Nanobody substitutions against the ribosomal silencing factor RsfS

A helical tryptophan was the landmark of this site, touched by all three CDRs of the starting nanobody. It belongs to the target, the ribosomal silencing factor RsfS from Eubacteriales, and beside it lie a hydrophobic stretch of helix and several strands edged with charged residues. All structures and binding changes here came from prediction, and none was measured.

Target sequence: MDSKTMAMAAAKALYDRKGEHVDVIHVADMTIIADYMVLASGNSPIQVRALCDDLQEKMAEQGVDCIRLEGYASGRWIVCDYGDLLVHIFHKEEREFYNLERLWSDGGNVERYEG

Starting nanobody: EVQLVESGGGLVQTGGSLRLSCTASGSISSFDAMGWYRQVPGTQYELVAGINFVGSTYYEDSVKGRFTISRDNAKNTLYLQMNSLKPEDTGMYYCAGFRLRDIGFSWGQGTQVTVSS

Here is the predicted structure of the unmutated complex.
């Protein structure tokens, strides 16, 4: 599965599970680490972990397995590593605080996933 | 873990300039992006300026044109040049580094900037 198709599948999984502010960022021109980032927010640590669980389940149904998972226990900021796709699931407070997506936005490389 | 130490803060009059430095105990090239955050007492932290691995920069609207972020990988140092300072720029300024595959930030202890009228 190519990286754009993976990014859109991840965004859909997060959106369908009621993740908030699901953004798809094309970063291939800004880093050698990945092609896409997908960001989403949850309202509580329980919801953030549930978003991560549902993401992994939906991606696995399509034959894509998570290579590495960081930050699951806290539920404040989880990174799901799919190689050329990196998924960041934040508690809403952490996302607002770090404003991380601004470091990787050029005004034209961000798409809000709306279904 | 790479430790970050900020310096260069101080008291300056409106219209003045300061240059903040952030020196790393290890290689700053290990970060995918770095940035400067500030906290005005009684408010939330805000990302003031950022720079990613390929050198693309971000500036918060209120500092654009006045502040310049840069890094020198050979010196393991991140800089923030602050010109035309205003009282509303007063706050504690923090250097931060991020890796995209990891959670969290490497985070300095901060340096105080105070701009008098």
């Amino acid at each position: 599965m190519d990286s754009k198709t993976m990014a859109m599948a991840a965004a859909k999984a997060l959106y369908d599970r009621k993740g908030e502010h699901v953004d798809v960022i094309h970063v291939a021109d800004m880093t050698i680490i990945a092609d896409y980032m997908v960001l989403a927010s949850g309202n509580s640590p329980i919801q953030v972990r549930a978003l991560c669980d549902d993401l992994q389940e939906k991606m696995a149904e399509q034959g894509v397995d998570c290579i590495r998972l960081e930050g699951y226990a806290s539920g404040r900021w989880i990174v799901c590593d799919y190689g050329d796709l990196l998924v960041h699931i934040f508690h809403k407070e952490e996302r607002e605080f770090y404003n991380l997506e601004r470091l990787w936005s050029d005004g034209g490389n961000v798409e809000r996933y709306e279904g | 873990e790479v430790q970050l130490v900020e310096s260069g803060g101080g008291l300056v009059q409106t219209g003045g300039s300061l240059r903040l430095s952030c020196t790393a105990s290890g290689s700053i090239s290990s970060f995918d992006a770095m940035g400067w955050y500030r906290q005005v007492p009684g408010t939330q932290y805000e990302l003031v300026a950022g720079i990613n691995f390929v050198g693309s920069t971000y500036y918060e609207d209120s500092v654009k044109g006045r502040f310049t972020i840069s890094r020198d990988n050979a010196k393991n140092t991140l800089y923030l040049q602050m010109n035309s300072l205003k009282p509303e720029d007063t706050g504690m300024y923090y250097c931060a580094g991020f890796r995209l595959r990891d959670i969290g930030f490497s985070w300095g202890q901060g340096t105080q900037v105070t701009v008098s009228s």

Numbering is sequential along each chain, with no antibody scheme applied. Every substitution was in the nanobody, and target residues are always identified as such. Each variant was built on and compared with the parent sequence, meaning the best design up to that point.

Tyr58→Glu/Phe98→Gly appeared to impair predicted binding. In CDR2, Glu58 formed a salt bridge with the target's Arg102, where the tyrosine had rested. In CDR3, Gly98 gave up the phenylalanine's contacts with the target's Leu100 and Leu103, although the nanobody's Phe105 picked them up. Losing a large hydrophobic side chain may have outweighed the new charge pair, but either substitution could have been responsible.

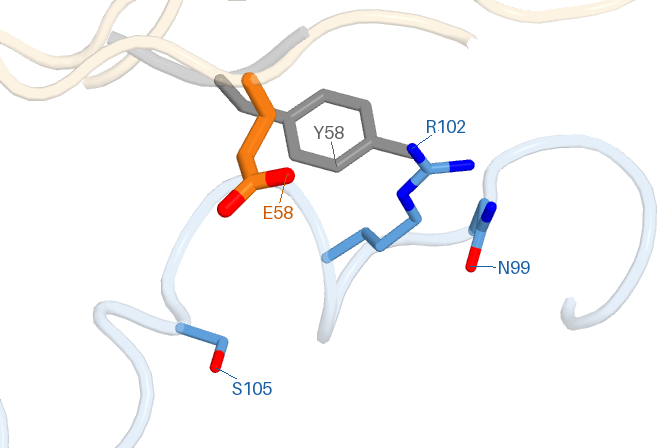
Tyr58→Glu near the target's Asn99, Arg102 and Ser105, with the old side chain gray, the new one orange and target residues blue. In every panel, a dashed line is a polar contact in that particular model; some don't hold up in repeat predictions, and the text doesn't count them.

Under Arg101→His/Phe105→His, both in CDR3, modelled binding was worse. Arg101 had made a salt bridge with the target's Asp81 and a hydrogen bond to the backbone of its Ile33. The shorter, mostly neutral histidine kept only a contact with the target's Leu86. His105 merely grazed the target's Trp77 and Tyr98, against which the phenylalanine had sat, so both positions lost something.

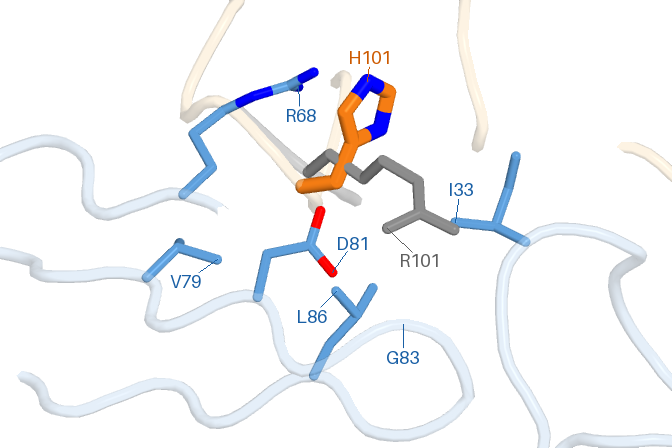
Arg101→His with the target's Ile33, Arg68, Asp81 and Leu86.

With the parent sequence as the baseline, Ala33→Ser/Phe98→Met raised predicted affinity. Met98 kept the contact with the target's Leu100 and traded its Leu103 for its Trp77 and Tyr98, while Ser33 in CDR1 eased away from the target's Leu103 and Trp104. The framework's Tyr37 also moved its hydrogen bond from the backbone of the target's Tyr98 to that of its Phe97. A flexible methionine plausibly fitted among the aromatic rings, though it was never tried alone. Both substitutions were carried forward.

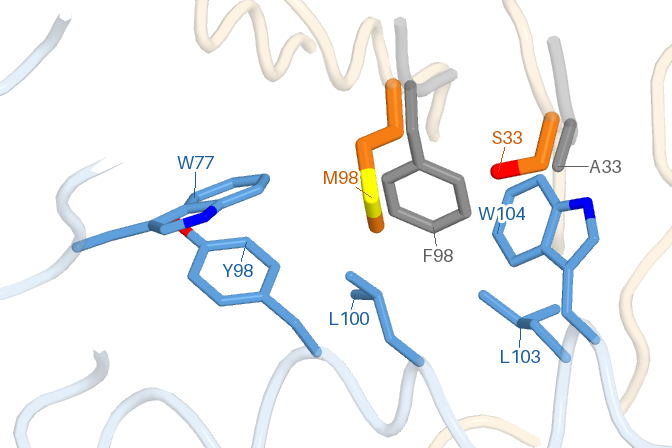
Phe98→Met and Ala33→Ser with the target's Trp77, Tyr98, Leu100, Leu103 and Trp104.

If I had to sum up Gly50→Leu/Asn52→Val/Phe53→Asp, the prediction would be "far worse". The model could not place this nanobody reliably, leaving no new contacts to read. In the parent's CDR2, Gly50 had lain just within reach of the target's Leu103, Asn52 had touched its Trp104, and Phe53 had made no lasting contact. Crowding at position 50 was one possible cause.

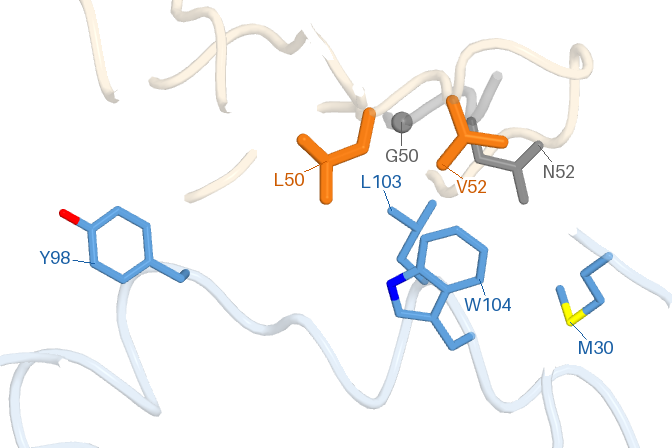
Asn52→Val and Gly50→Leu beside the target's Met30, Leu103 and Trp104.

Leu100→Met/Asp102→Val/Ile103→Phe appeared to impair modelled binding severely. In CDR3, Met100 still touched the target's Met37 and Trp104 but left its Trp77 and Leu100. Phe103 lost the target's Ile78 and Val79, which the isoleucine had reached, while Val102 settled against the target's acidic Glu70. All the new side chains were hydrophobic, which suggested that shape mattered along these strands as well as greasiness.

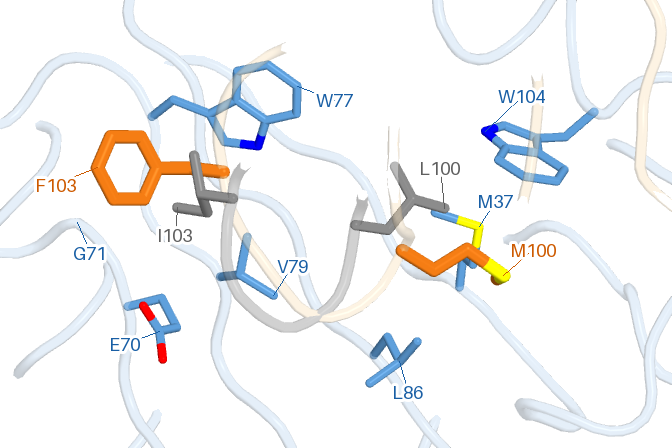
Leu100→Met and Ile103→Phe with the target's Met37, Glu70, Trp77, Val79 and Trp104.

Under Val54→Pro, predicted binding was better. Both residues lay against Met30 in a loop of the target, so the contacts did not explain the gain. Proline restricts the backbone and may have steadied the CDR2 turn. It joined the parent sequence.

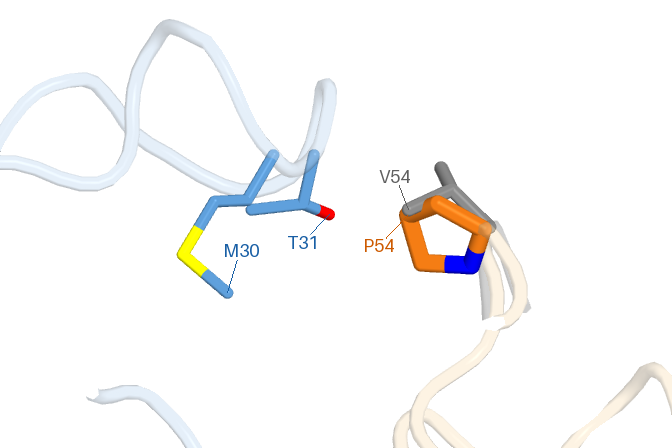
Val54→Pro next to the target's Met30 and Thr31.

Relative to that new parent, Asp32→Met/Gly50→Leu lowered expected affinity sharply. No trustworthy complex emerged. Asp32 in CDR1 had touched the target's Ile33 and Trp104, and Gly50 had skimmed its Leu103. Leu50 was common to this variant and the earlier unplaceable one, which made it a suspect without clearing Met32.

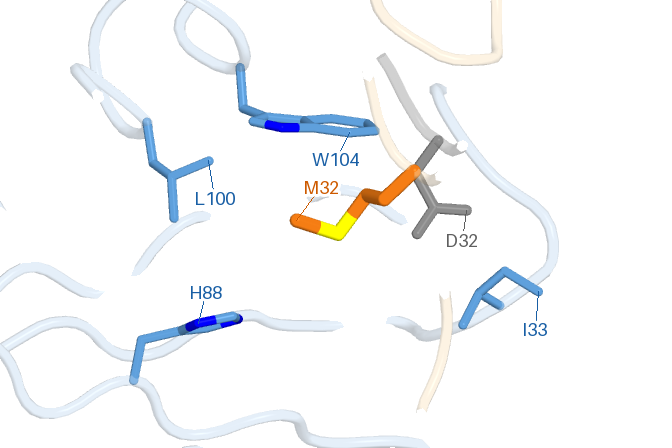
Asp32→Met with the target's Ile33, His88, Leu100 and Trp104.

In a word, Phe53→Ser/Ser56→Tyr/Gly104→Leu was predicted to be better. Ser56 in CDR2 had only brushed the target's Met30, whereas Tyr56 lay against both that residue and the target's Asp106. Ser53 came lightly into contact with the target's Thr31, Ile33 and Trp104, and the nanobody's Tyr58 gained the target's Leu103. Position 104 in CDR3 had no stable contact before or after. The broad tyrosine ring was the most visible explanation, though nothing isolated it, and all three substitutions were kept.

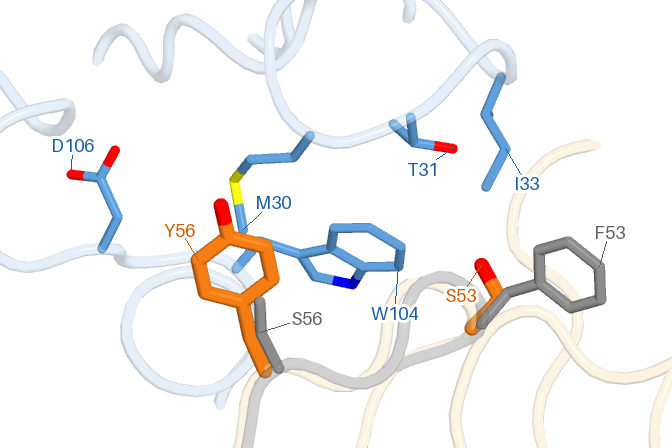
Ser56→Tyr and Phe53→Ser with the target's Met30, Thr31, Ile33, Trp104 and Asp106.

Tyr56→Asn/Ile103→Val/Phe105→His appeared to weaken predicted binding greatly. Asn56 lost the target's Asp106, and Val103, a carbon shorter than isoleucine, lost its Ile78. His105 gained a hydrogen bond to the target's Tyr98 but let go of its Phe97. Smaller side chains probably left too much of the surface uncovered.

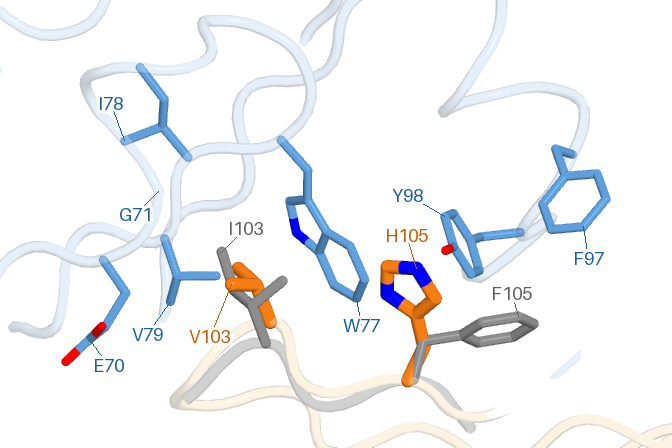
Ile103→Val and Phe105→His with the target's Trp77, Ile78, Val79, Phe97 and Tyr98.

Under Tyr58→Ile, computed binding was worse. Isoleucine still touched the target's Arg102 and Leu103, and the backbone of the nanobody's Tyr59 even gained a hydrogen bond to that arginine. The contacts therefore gave no clear reason, though tyrosine's particular size and flat face may have suited the arginine better.

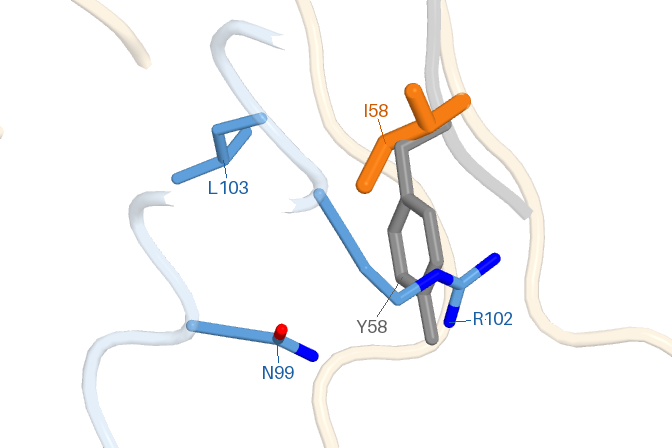
Tyr58→Ile beside the target's Asn99, Arg102 and Leu103.

Against the same parent, Arg101→Tyr/Asp102→Tyr/Ile103→Val lowered predicted affinity. Tyr101 made hydrogen bonds with the target's Asp81 and Arg68, but the salt bridge and the bond to the target's Ile33 backbone were gone. Tyr102 hardly engaged, and Val103 again fell short of the target's Ile78. A neutral hydrogen bond may have been a poor exchange for the charge pair.

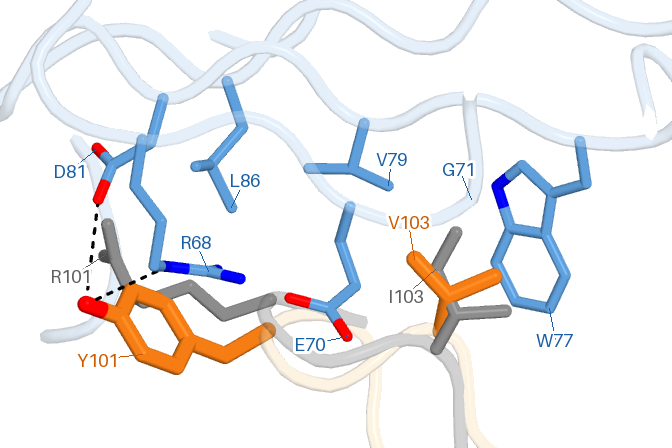
Arg101→Tyr and Ile103→Val with the target's Arg68, Glu70, Trp77, Val79 and Asp81.

My one-word summary of the prediction for Tyr56→Met/Tyr58→Asp would be "worse". Met56 retained the target's Met30 and Asp106, and Asp58 added a salt bridge with its Arg102, while the framework's Leu47 lost the target's Leu103. As with Glu58, pairing with the arginine did not deliver an improved variant, perhaps because exposed salt bridges gain little in water.

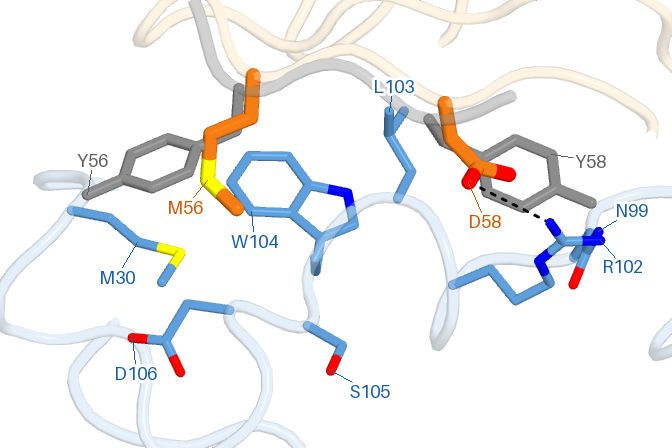
Tyr56→Met and Tyr58→Asp with the target's Met30, Arg102, Leu103 and Asp106.

Tyr58→Trp/Arg99→Tyr/Arg101→Asn appeared to impair expected binding badly. Trp58 kept the target's Arg102 but not its Leu103, and position 99 in CDR3 lost its faint contact with the target's Trp77. Asn101 touched only the target's Leu86. A new salt bridge between the nanobody's Asp102 and the target's Arg68 apparently could not offset these losses.

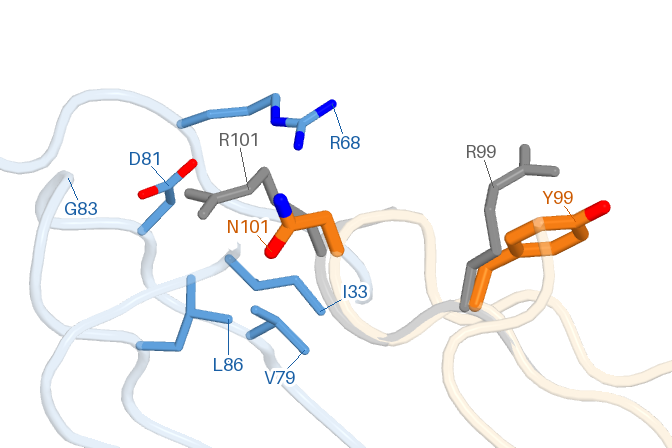
Arg101→Asn and Arg99→Tyr with the target's Ile33, Arg68, Asp81 and Leu86.

Under Gly50→Glu, modelled binding was far worse. Glutamate formed a salt bridge with the target's Arg102 and pressed against its Leu103, but the nanobody's Leu47 and Tyr58 both lost that leucine, and its Tyr37 lost the backbone hydrogen bond to the target's Phe97. Together with the Leu50 variants, this single substitution suggested that glycine left room the target's helix needed.

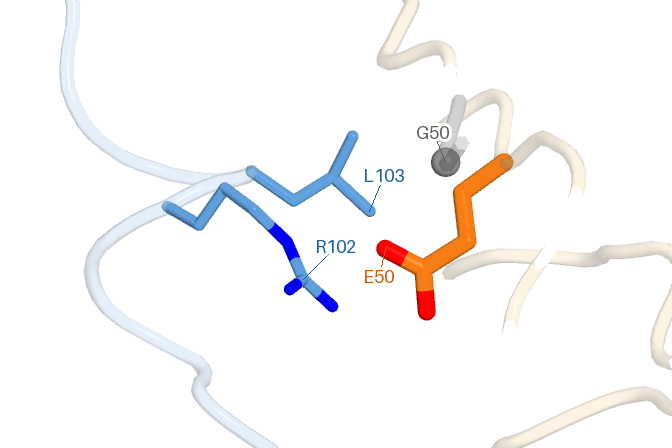
Gly50→Glu beside the target's Arg102 and Leu103.

Compared with the parent sequence, Tyr58→Leu/Arg101→Trp/Asp102→Tyr lowered computed affinity steeply. Leu58 kept the tyrosine's partners, and Tyr102 stayed as peripheral as the aspartate had been. Trp101 touched the target's Ile33 and made a backbone hydrogen bond with its Arg68, but had no charge to offer its Asp81. The nanobody's Ile103 also slipped off the target's Ile78, so the damage may have spread along CDR3.

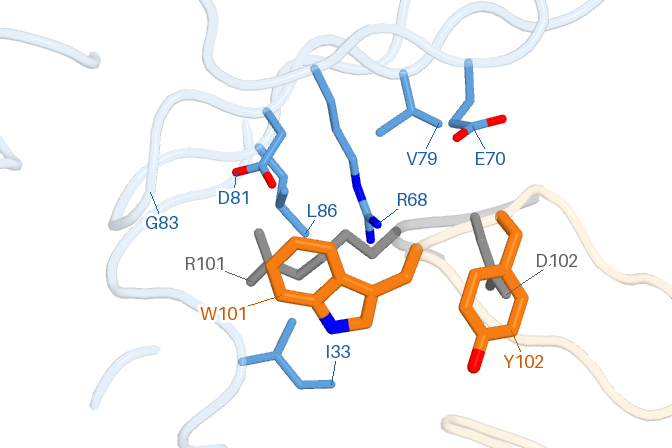
Arg101→Trp and Asp102→Tyr with the target's Ile33, Arg68, Glu70, Asp81 and Leu86.

Put briefly, Pro54→Lys/Arg101→Trp was predicted to be far worse. Pro54 had by then been touching the target's Trp104 as well as its Met30, and lysine kept only the methionine. Trp101 lay against the target's Arg68, abandoning its Ile33, Asp81 and Leu86. Every replacement of Arg101 had removed the salt bridge and fared worse, though always alongside other substitutions.

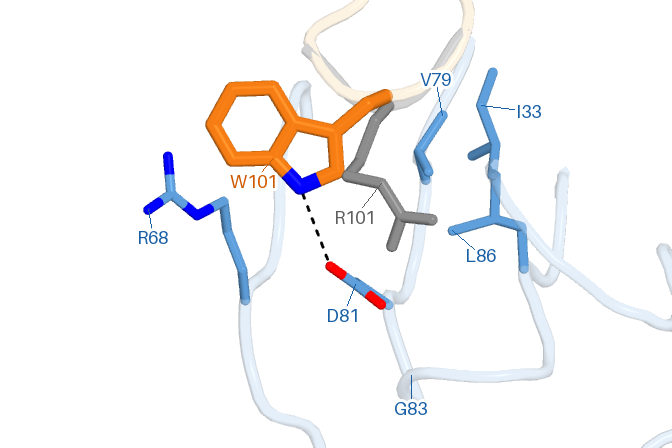
Arg101→Trp with the target's Ile33, Arg68, Asp81 and Leu86.

Asp32→Ser appeared to impair predicted binding. Aspartate had rested against the target's Ile33, while serine only skimmed that residue and the target's Trp104. The shorter side chain probably filled this edge less well, and no charge pair was evident to explain the difference.

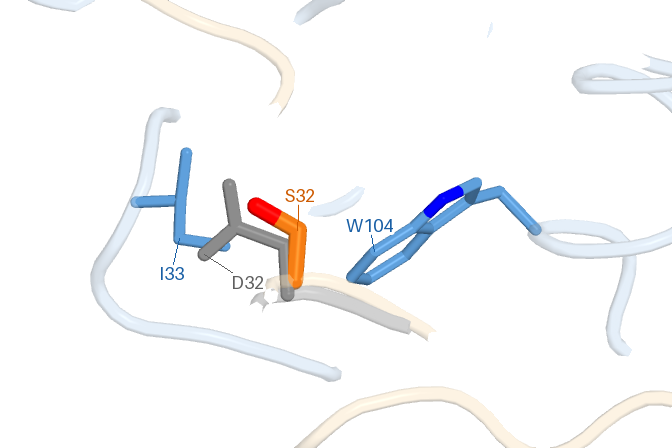
Asp32→Ser near the target's Ile33 and Trp104.

Under Pro54→Ser/Leu100→Lys, expected binding was far worse. The model found no dependable arrangement for the complex. The nanobody's Leu100 had been nestled among the target's Met37, Trp77, His88, Leu100 and Trp104, and burying a charge there would probably be costly. Losing the proline may have contributed too.

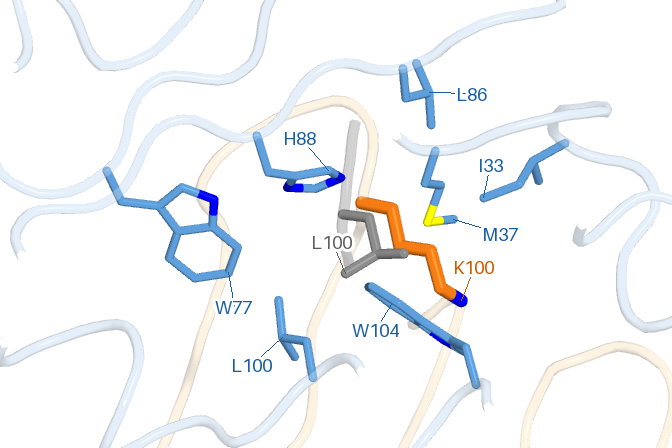
Leu100→Lys among the target's Met37, Trp77, His88, Leu100 and Trp104.

The best design overall carried Ala33→Ser/Phe53→Ser/Val54→Pro/Ser56→Tyr/Phe98→Met/Gly104→Leu. It was predicted to bind far better than the starting nanobody, with a confidently modelled interface.

Final nanobody: EVQLVESGGGLVQTGGSLRLSCTASGSISSFDSMGWYRQVPGTQYELVAGINSPGYTYYEDSVKGRFTISRDNAKNTLYLQMNSLKPEDTGMYYCAGMRLRDILFSWGQGTQVTVSS

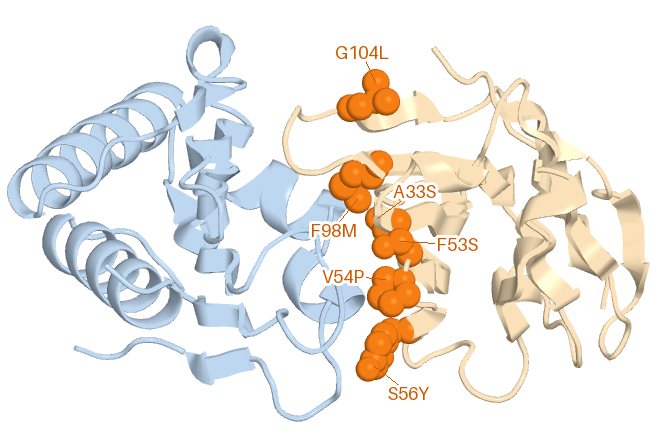
The final complex, with the target pale blue, the nanobody pale orange and the side chains that differ from the start as orange spheres.

Taken together, the predictions favored a closely fitted hydrophobic center in CDR3: Leu100 by the target's Trp104 and Met37, Met98 by its Trp77 and Tyr98, Ile103 across its Ile78 and Val79, and Phe105 by its Phe97 and Tyr98. At the edge they favored Arg101, long and positively charged, reaching the target's Asp81. Most of this evidence came from combined substitutions. The framework's Tyr37, Tyr45 and Trp107 surrounded the target's Phe97, and Leu47 covered its Leu103, although none was varied.

In CDR2, the predictions favored Pro54 and Tyr56 over the target's Met30, Tyr58 against its Arg102 and Leu103, and the space left by Gly50, with Asn52 bonding to the target's Leu103 backbone. In CDR1 they preferred Asp32 beside the target's Ile33. They argued against bulk at position 50, charge at position 100, trimming Ile103, replacing Phe105 with histidine, and giving up Arg101. They also discouraged chasing the target's Arg102 with acidic side chains, since that salt bridge formed from positions 50 and 58 and never came with better predicted binding.